# Reading the interface between a minibinder and ribonuclease P protein

The starting design is a 93-residue minibinder that sets three helices against the protein component of ribonuclease P from the Bacteroidota/Chlorobiota group.

Target sequence: MRIPASPCSHTPSVSDHCARSDERRRTFPPSYRLKRRRLIRSLFDRGRDDVQTVAVGCVRVLCRVVEREALGQDVPLQVGFAPGSRAESGVERNRIRRLLREVYRVHQYTLVDLFVCRPDALIVMMLFRGAPEQAEDGIERDLPRAMGQVAARFEEGAT

Starting binder sequence: SRELQDGIDLVQSFVDAIEELEAQGAAGDEEDFALDIDGMFFAMFETIEVMEGLGADPAIVKEAMKYFDQGDAENFLKVAEKFDKAYRKAMGQ

Modelled complex:
């Protein structure tokens, strides 16, 4: 059974939205990687009032709605991964970044599905703020929950 | 190497933000400081990936990783800028 080529062709009822995720690929292609300096910097700009922050356990998520053309790619979302300031070595930071990316990749449609049919896009930074030795278990536990909270904010308060 | 210069500039922008918070003294928020530090490490890591993609010698990458490990943005930037200059010269700039 194939997923339709145009997932934006309908406005699904609440009862329908879960049926589409079973068959989709769980890749994270380069076009979904947050790369543009201005966009990255904007997520860390404390003067802005349009950056949303969610914190769950050892994970923090920064996100901001932008216009699709700002991304330079035709995608609904771009994501970056920050290993946090508590890691003491580059090896630890690389490992934490890869853990964030791998767990995001498995759960990515929690966020992608919210923006695939919208005229705008989401830019996201996933940050680890815990002790490095807890990264594997902590990210697996906390990142999906943080992503769920981000999703809930856009389902309930989108304007 | 435009991508490399963009990475260098991003690292510098977070360094500048951190220095501004430090200059504010007791008015600085520890959470805002931590966010700019997280941004700095993100930018350093992305810059290392760009250097690798441009074919930086493993010894140069190891040196950049050392400064990344230490959080030493000043010396990290020196390594990245030195590589950028050498790369542009080798490409016939």
């Amino acid at each position: 059974m194939r997923i339709p080529a145009s997932p934006c062709s309908h406005t699904p009822s609440v009862s329908d939205h879960c049926a589409r995720s079973d068959e989709r690929r769980r890749t994270f292609p380069p076009s979904y990687r947050l790369k543009r300096r201005r966009l990255i910097r904007s997520l860390f700009d404390r003067g802005r009032d349009d950056v949303q922050t969610v914190a769950v356990g050892c994970v923090r998520v920064l996100c901001r709605v932008v216009e699709r053309e700002a991304l330079g790619q035709d995608v609904p979302l771009q994501v970056g991964f920050a290993p946090g300031s508590r890691a003491e070595s580059g090896v630890e930071r690389n490992r934490i970044r890869r853990l964030l990316r791998e767990v995001y990749r498995v759960h990515q449609y929690t966020l992608v599905d919210l923006f695939v049919c919208r005229p705008d896009a989401l830019i996201v930074m996933m940050l680890f703020r815990g002790a490095p030795e807890q990264a594997e278990d902590g990210i697996e536990r906390d990142l999906p929950r943080a992503m769920g909270q981000v999703a809930a904010r856009f389902e309930e308060g989108a304007t | 190497s435009r991508e490399l210069q963009d990475g260098i500039d991003l690292v510098q922008s977070f360094v500048d933000a951190i220095e501004e918070l430090e200059a504010q003294g007791a008015a600085g928020d520890e959470e805002d400081f931590a966010l700019d530090i997280d941004g700095m490490f993100f930018a350093m890591f992305e810059t290392i990936e760009v250097m690798e993609g441009l074919g930086a010698d493993p010894a140069i990458v190891k040196e950049a990783m050392k400064y990344f490990d230490q959080g030493d943005a000043e010396n990290f930037l020196k390594v990245a800028e030195k590589f950028d200059k050498a790369y542009r010269k080798a490409m016939g700039q």

Binder helix 1 lies against the target helix running through Arg37 and Phe44. Helix 2 crosses the target's strands and neighboring arginines, while helix 3 meets the target around Gly90 and Arg93.

All structures and outcomes here are computed, not measured. Each candidate is made from, and compared with, the parent sequence, meaning the best design so far.

## L10Q

What happens to binding if we go with L10Q?

Prediction: Binding is expected to weaken. The binder's Leu10, on helix 1, rests against target Arg37 and Ile40. Glutamine brings a polar amide that probably suits this nonpolar contact poorly, though the candidate has no reliable modelled pose. The starting design remains the parent sequence.

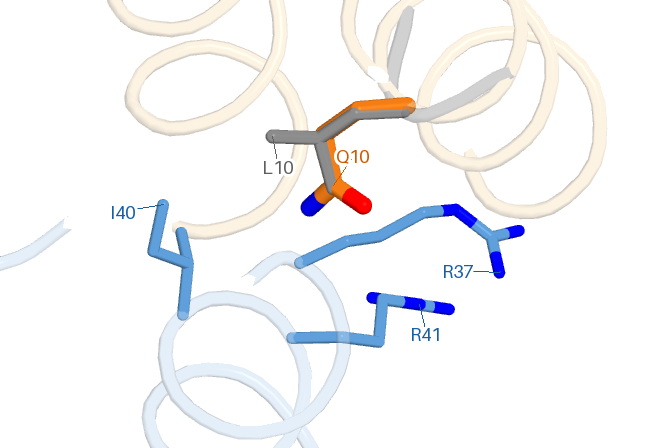
L10Q is overlaid on the parent's pose, with the old side chain gray, the new one orange, and target Arg37, Ile40 and Arg41 blue. Each close-up shows one of several predicted models, with close polar atoms joined by dashes; a bond that most other predictions lack is treated as absent in the text.

## E31L

Would you rate E31L as positive, negative, or null for affinity?

Prediction: Strongly negative, most likely. Glu31, on binder helix 2, lies against target Arg60 and forms salt bridges with it and Arg129. Leucine's placement is uncertain, but it cannot pair with either charge, which may explain the large drop. The mutation is set aside.

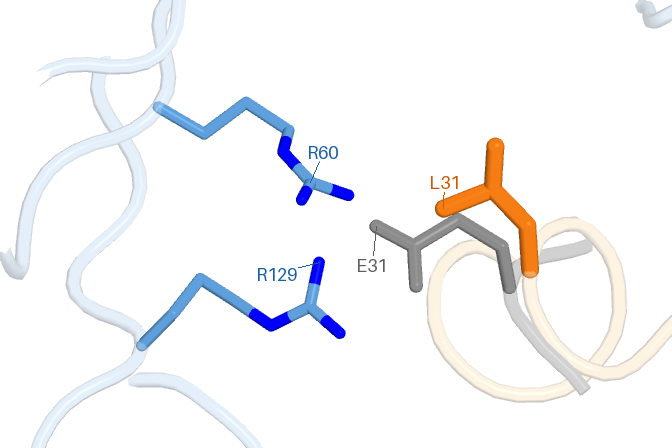
E31L is superimposed on the parent's pose beside target Arg60 and Arg129.

## D38N+F41E

Is D38N+F41E tolerated without loss of affinity?

Prediction: No, computed affinity falls, and the parent sequence stays. The binder's Asp38 touches target Gly84 and Leu127, hydrogen-bonds to the Ser85 backbone and pairs with Arg129. Binder Phe41 leans on target Ser85 and Arg93. The new contacts are unclear, and losing either the charge or the ring could be responsible.

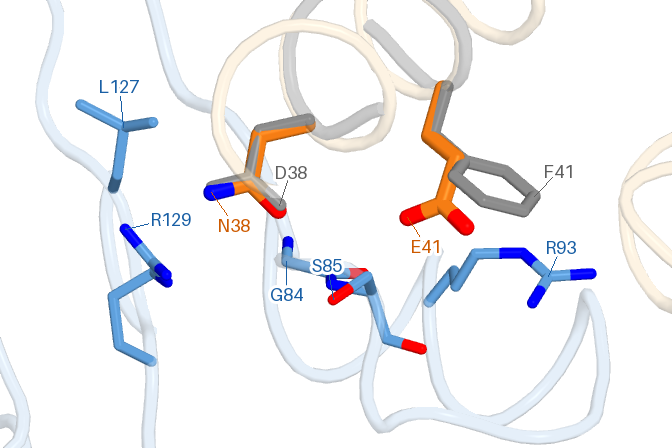
D38N+F41E is laid onto the parent's pose among target Gly84, Ser85, Arg93, Leu127 and Arg129.

## F42G

With F42G, does the binder become less sticky toward the target?

Prediction: Yes, it is modelled as far less sticky and is dropped. Phe42, on binder helix 2, nestles against target Ile40, Gly80, Phe81, Ala82 and Met125. No dependable pose emerges, but glycine presumably leaves this hydrophobic patch uncovered and may loosen the helix.

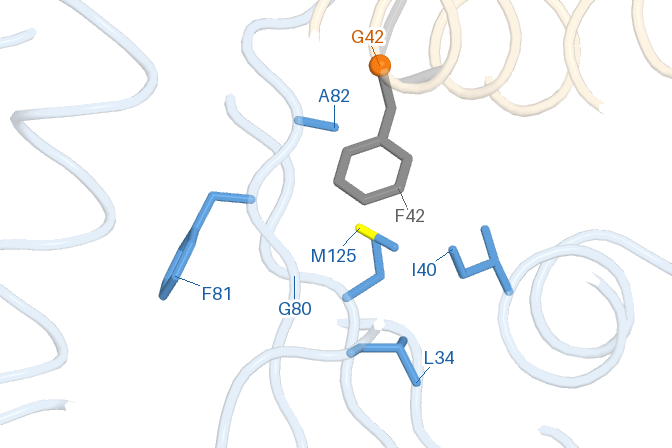
F42G is overlaid on the parent's pose near target Ile40, Gly80, Phe81, Ala82 and Met125.

## E31Y

What does E31Y do to binding?

Prediction: Modelled binding gets weaker, so the binder keeps Glu31. Tyrosine cannot replace the salt bridges to target Arg60 and Arg129. It costs less than leucine, perhaps because a ring and hydroxyl can still interact with arginine, although its contacts cannot be assigned.

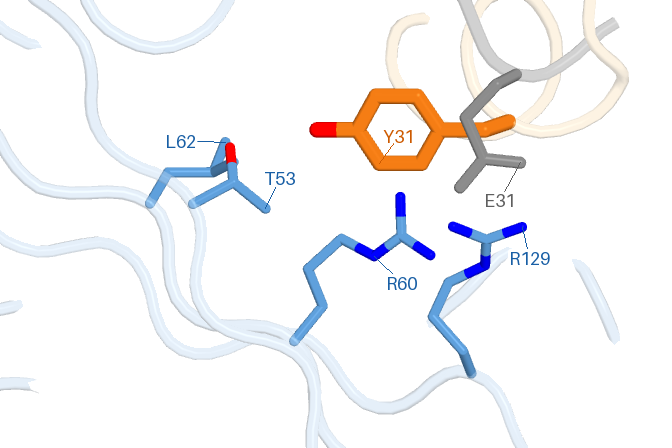
E31Y appears with target Thr53, Arg60, Leu62 and Arg129.

## G39L+F45L

Is G39L+F45L positive, negative, or null for affinity?

Prediction: Negative, most likely, and neither mutation is kept. The binder's Gly39 only grazes target Phe44, while its Phe45 rests on target Asn94 and Arg97. Leucine might crowd the first site or fit the second poorly. With both changed and the pose unsettled, the effects cannot be separated.

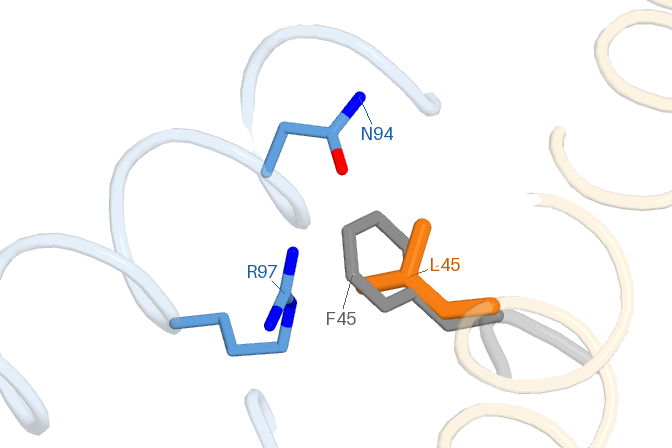
The F45L mutation is shown beside target Asn94 and Arg97.

## D38H+F45E

Can the binder take D38H+F45E without losing affinity?

Prediction: No, a loss is predicted, and the parent sequence stands. Histidine removes the binder carboxylate that engages target Arg129 and the Ser85 backbone. Glutamate replaces the ring lying against target Asn94 and Arg97. Neither new residue is placed reliably, and this pair cannot show which is responsible.

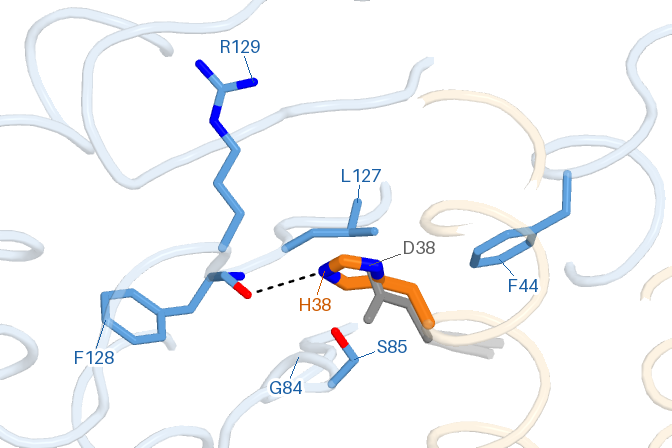
The D38H mutation is shown near target Gly84, Ser85, Leu127 and Arg129.

## L35F

Does L35F make the binder less sticky toward the target?

Prediction: Yes, it is expected to be less sticky. Leu35, on binder helix 2, contacts Leu62 on a target strand. Phenylalanine is also hydrophobic, so its bulk or shape may be the problem, though its position is uncertain. Leucine stays.

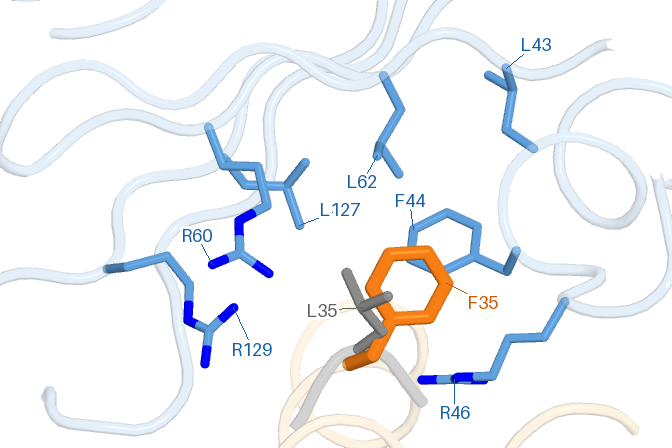
L35F is drawn among target residues including Phe44, Arg60, Leu62 and Leu127.

## L10S

What happens to binding with L10S?

Prediction: Computed binding weakens, and the candidate is set aside. Serine is small and polar, and probably cannot cover target Arg37 and Ile40 as the binder's Leu10 does. There is no trustworthy pose to confirm this.

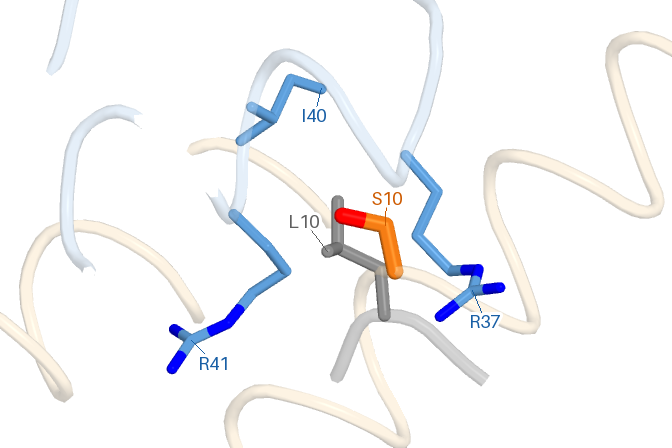
L10S appears beside target Arg37, Ile40 and Arg41.

## F42I

How does F42I rate for affinity: positive, negative, or null?

Prediction: Very negative, most likely, so the binder retains Phe42. Isoleucine is hydrophobic but shorter, and it branches near the backbone. Its contacts are unresolved, but it plausibly cannot span target Ile40, Met125 and the Gly80 to Ala82 strand as the ring does.

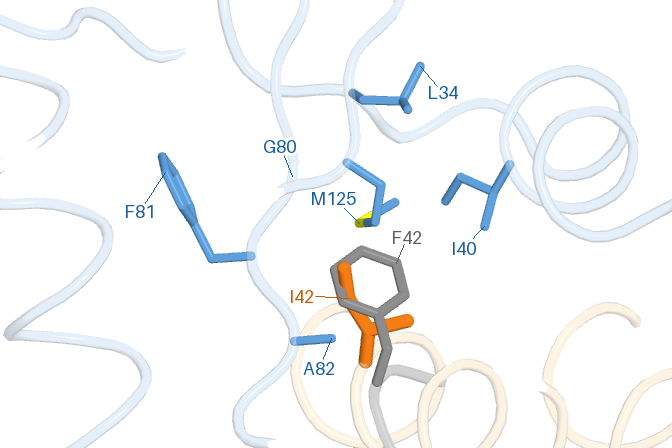
F42I is shown with target Leu34, Ile40, Gly80, Phe81, Ala82 and Met125.

## F42L

Is F42L tolerated with affinity intact?

Prediction: No, predicted affinity drops sharply, and the parent sequence is unchanged. Leucine suits helices well, yet it too yields no convincing pose. Together, the three replacements suggest that the patch around target Phe81 and Met125 needs the size and flat shape of the binder's Phe42.

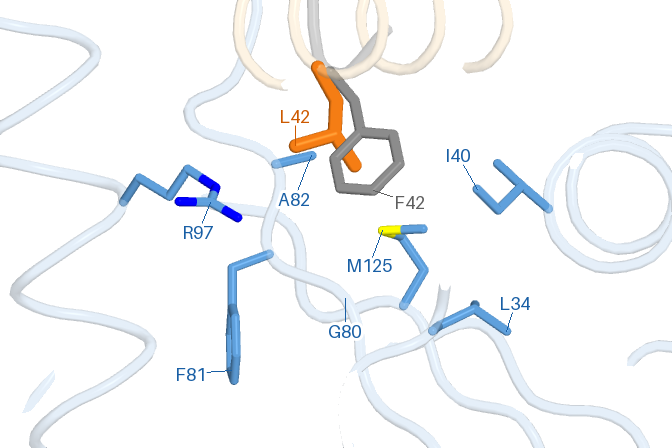
F42L is superimposed on the parent's pose near target Ile40, Phe81, Ala82 and Met125.

## F14I

With F14I, is the binder less sticky toward the target?

Prediction: Yes, it is computed to be much less sticky. Phe14, on binder helix 1, lies against target Arg41 and Phe44, both good partners for an aromatic ring. Isoleucine, whose placement is unclear, probably lacks the reach and broad face to serve them. Phenylalanine stays.

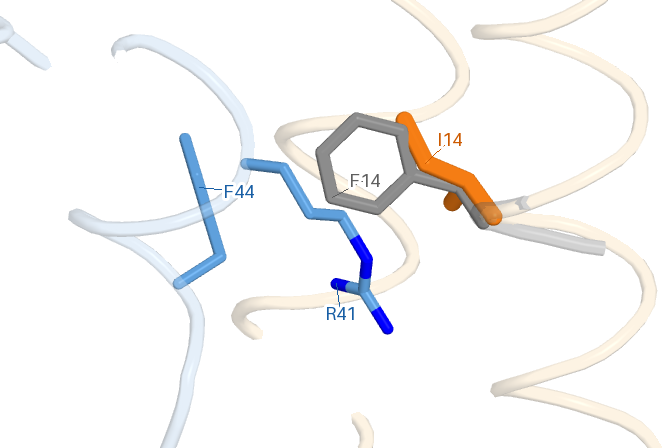
F14I is laid onto the parent's pose beside target Arg41 and Phe44.

## L10A

How does binding respond if we go with L10A?

Prediction: It is expected to weaken, so the binder keeps Leu10. Alanine trims away most of the side chain that meets target Arg37 and Ile40, and the pose becomes uncertain. Alongside glutamine and serine, it suggests that this position needs both bulk and nonpolar character.

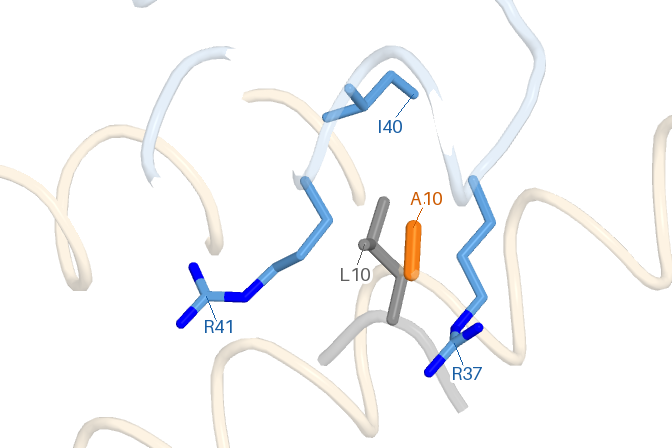
L10A is drawn with target Arg37, Ile40 and Arg41.

## G7F

Would you call G7F positive, negative, or null for affinity?

Prediction: Strongly positive, most likely. Gly7, on binder helix 1, has no consistent contact with the target, whereas Phe7 reaches target Lys35 and Ile40. The ring probably buries more nonpolar surface, and replacing glycine may steady the helix. Elsewhere, binder Leu35 gains contact with target Arg46, and binder Asp38 loses contact with target Leu127. This candidate becomes the parent sequence.

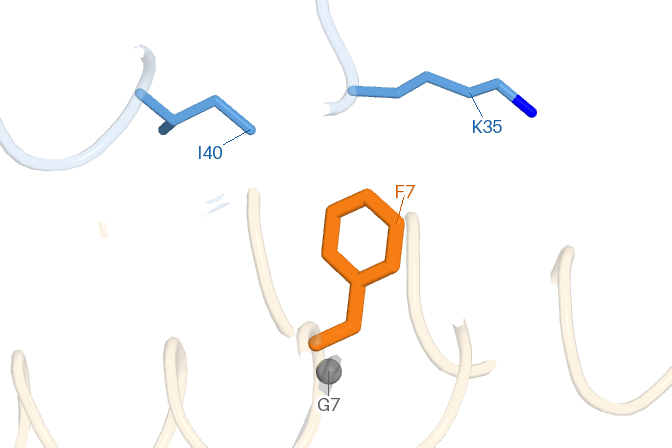
G7F appears beside target Lys35 and Ile40.

## F45D

Is F45D tolerated without loss of affinity?

Prediction: Yes, and predicted affinity even improves. The binder trades Phe45's packing against target Asn94 and Arg97 for Asp45's salt bridges to target Arg93 and Arg97. Binder Glu46 and Glu49 lose their bridges to target Arg97, and binder Phe41 loses contact with target Arg93, but the new pairing apparently outweighs this.

The result casts suspicion on histidine in D38H+F45E, although glutamate is longer than aspartate and that parent lacks G7F. F45D is carried forward.

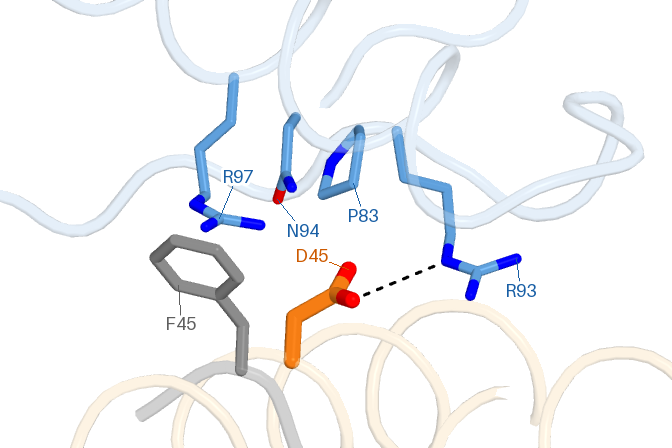
F45D is shown with target Pro83, Arg93, Asn94 and Arg97.

## D69M

Does the binder become less sticky with D69M?

Prediction: No, it is modelled as stickier. In the parent sequence, Asp69 on helix 3 touches target Ser89 and forms a salt bridge with Arg93. Methionine instead lies along target Glu88, Ser89 and Arg93, and binder Phe41 regains contact with that arginine. With binder Asp45 already supplying a counter-charge, broader packing may be worth more than another acid. D69M joins the parent sequence.

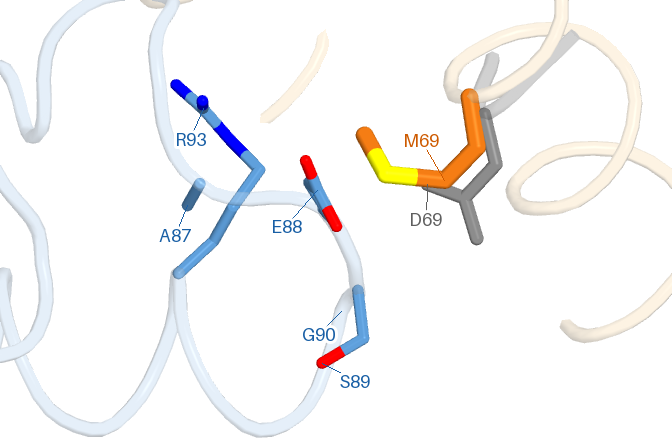
D69M is drawn with target Ala87, Glu88, Ser89, Gly90 and Arg93.

## D32Y+D36L

What happens to binding if we choose D32Y+D36L?

Prediction: Computed binding improves, and both mutations are kept. The binder's Asp32 and Asp36 each form a salt bridge with target Arg46, and Asp32 adds packing and a backbone hydrogen bond there. The new Tyr32 still rests on that arginine and hydrogen-bonds to the backbone of target Phe44, while the new Leu36 only brushes target Arg41 and Phe44.

Binder Asp29 takes over the pairing with target Arg46, which may offset the lost acids, and binder Met69 loses contact with target Arg93. Neither mutation is tested alone, so neither can claim the gain.

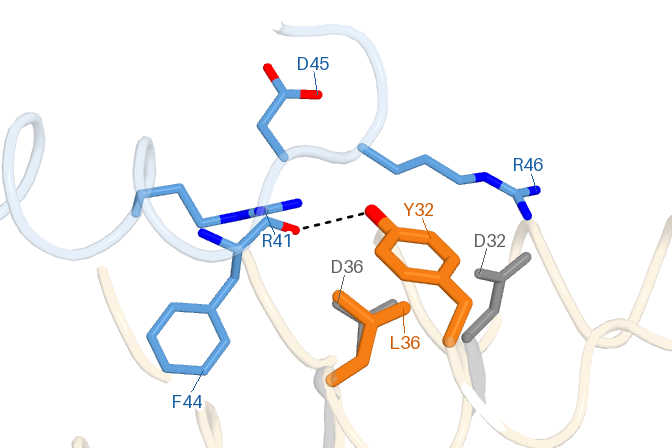
D32Y+D36L appears with target Arg41, Phe44, Asp45 and Arg46.

## F41Y

Is the effect of F41Y on affinity positive, negative, or null?

Prediction: Null, most likely. The binder's Tyr41 meets target Ser85 and Arg93 just as Phe41 does, and its hydroxyl finds no evident partner. The parent sequence keeps phenylalanine.

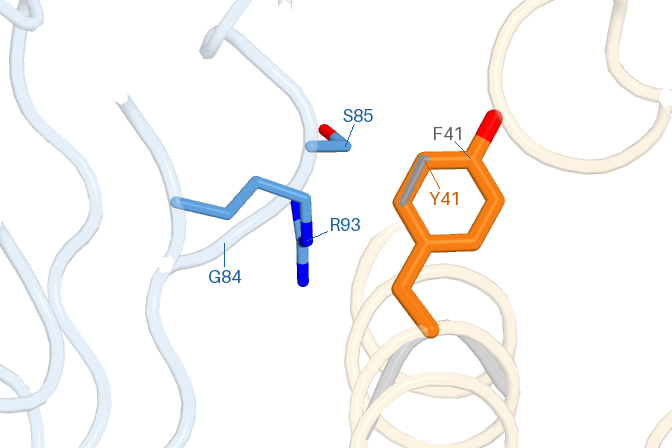
F41Y is shown beside target Gly84, Ser85 and Arg93.

## What this target wants from a binder

The highest-ranked design carries G7F+D32Y+D36L+F45D+D69M. It is predicted to bind far better than the start, with a confidently modelled interface.

Final binder sequence: SRELQDFIDLVQSFVDAIEELEAQGAAGDEEYFALLIDGMFFAMDETIEVMEGLGADPAIVKEAMKYFMQGDAENFLKVAEKFDKAYRKAMGQ

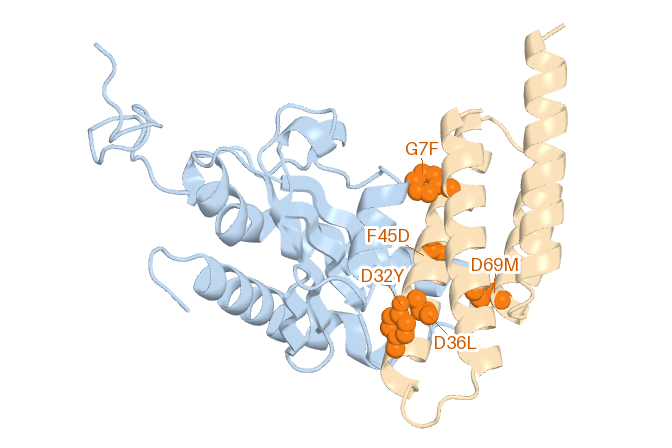
The whole final complex shows the target in pale blue and the binder in pale orange, with side chains that differ from the start as orange spheres.

The predictions favor a closely fitted hydrophobic center. Binder Phe42 covers the patch around target Phe81 and Met125, and binder Phe14 meets target Arg41 and Phe44. Phenylalanine at binder position 7 extends the interface to target Lys35, leucine is preferred at positions 10 and 35, and position 41 accepts phenylalanine or tyrosine.

Around that center, they favor binder acids facing target arginines: Glu31 with Arg60, Asp38 with Arg129, and Asp45 with Arg93 and Arg97, although Asp38 is only ever changed alongside another residue. Where another acid can serve the arginine, packing may do better, as with the binder's Met69 and its Tyr32 and Leu36 pair.

On the binder, the predictions argue against smaller or aliphatic replacements at 14 and 42, small or polar residues at 10, phenylalanine at 35, and removing the charge at 31.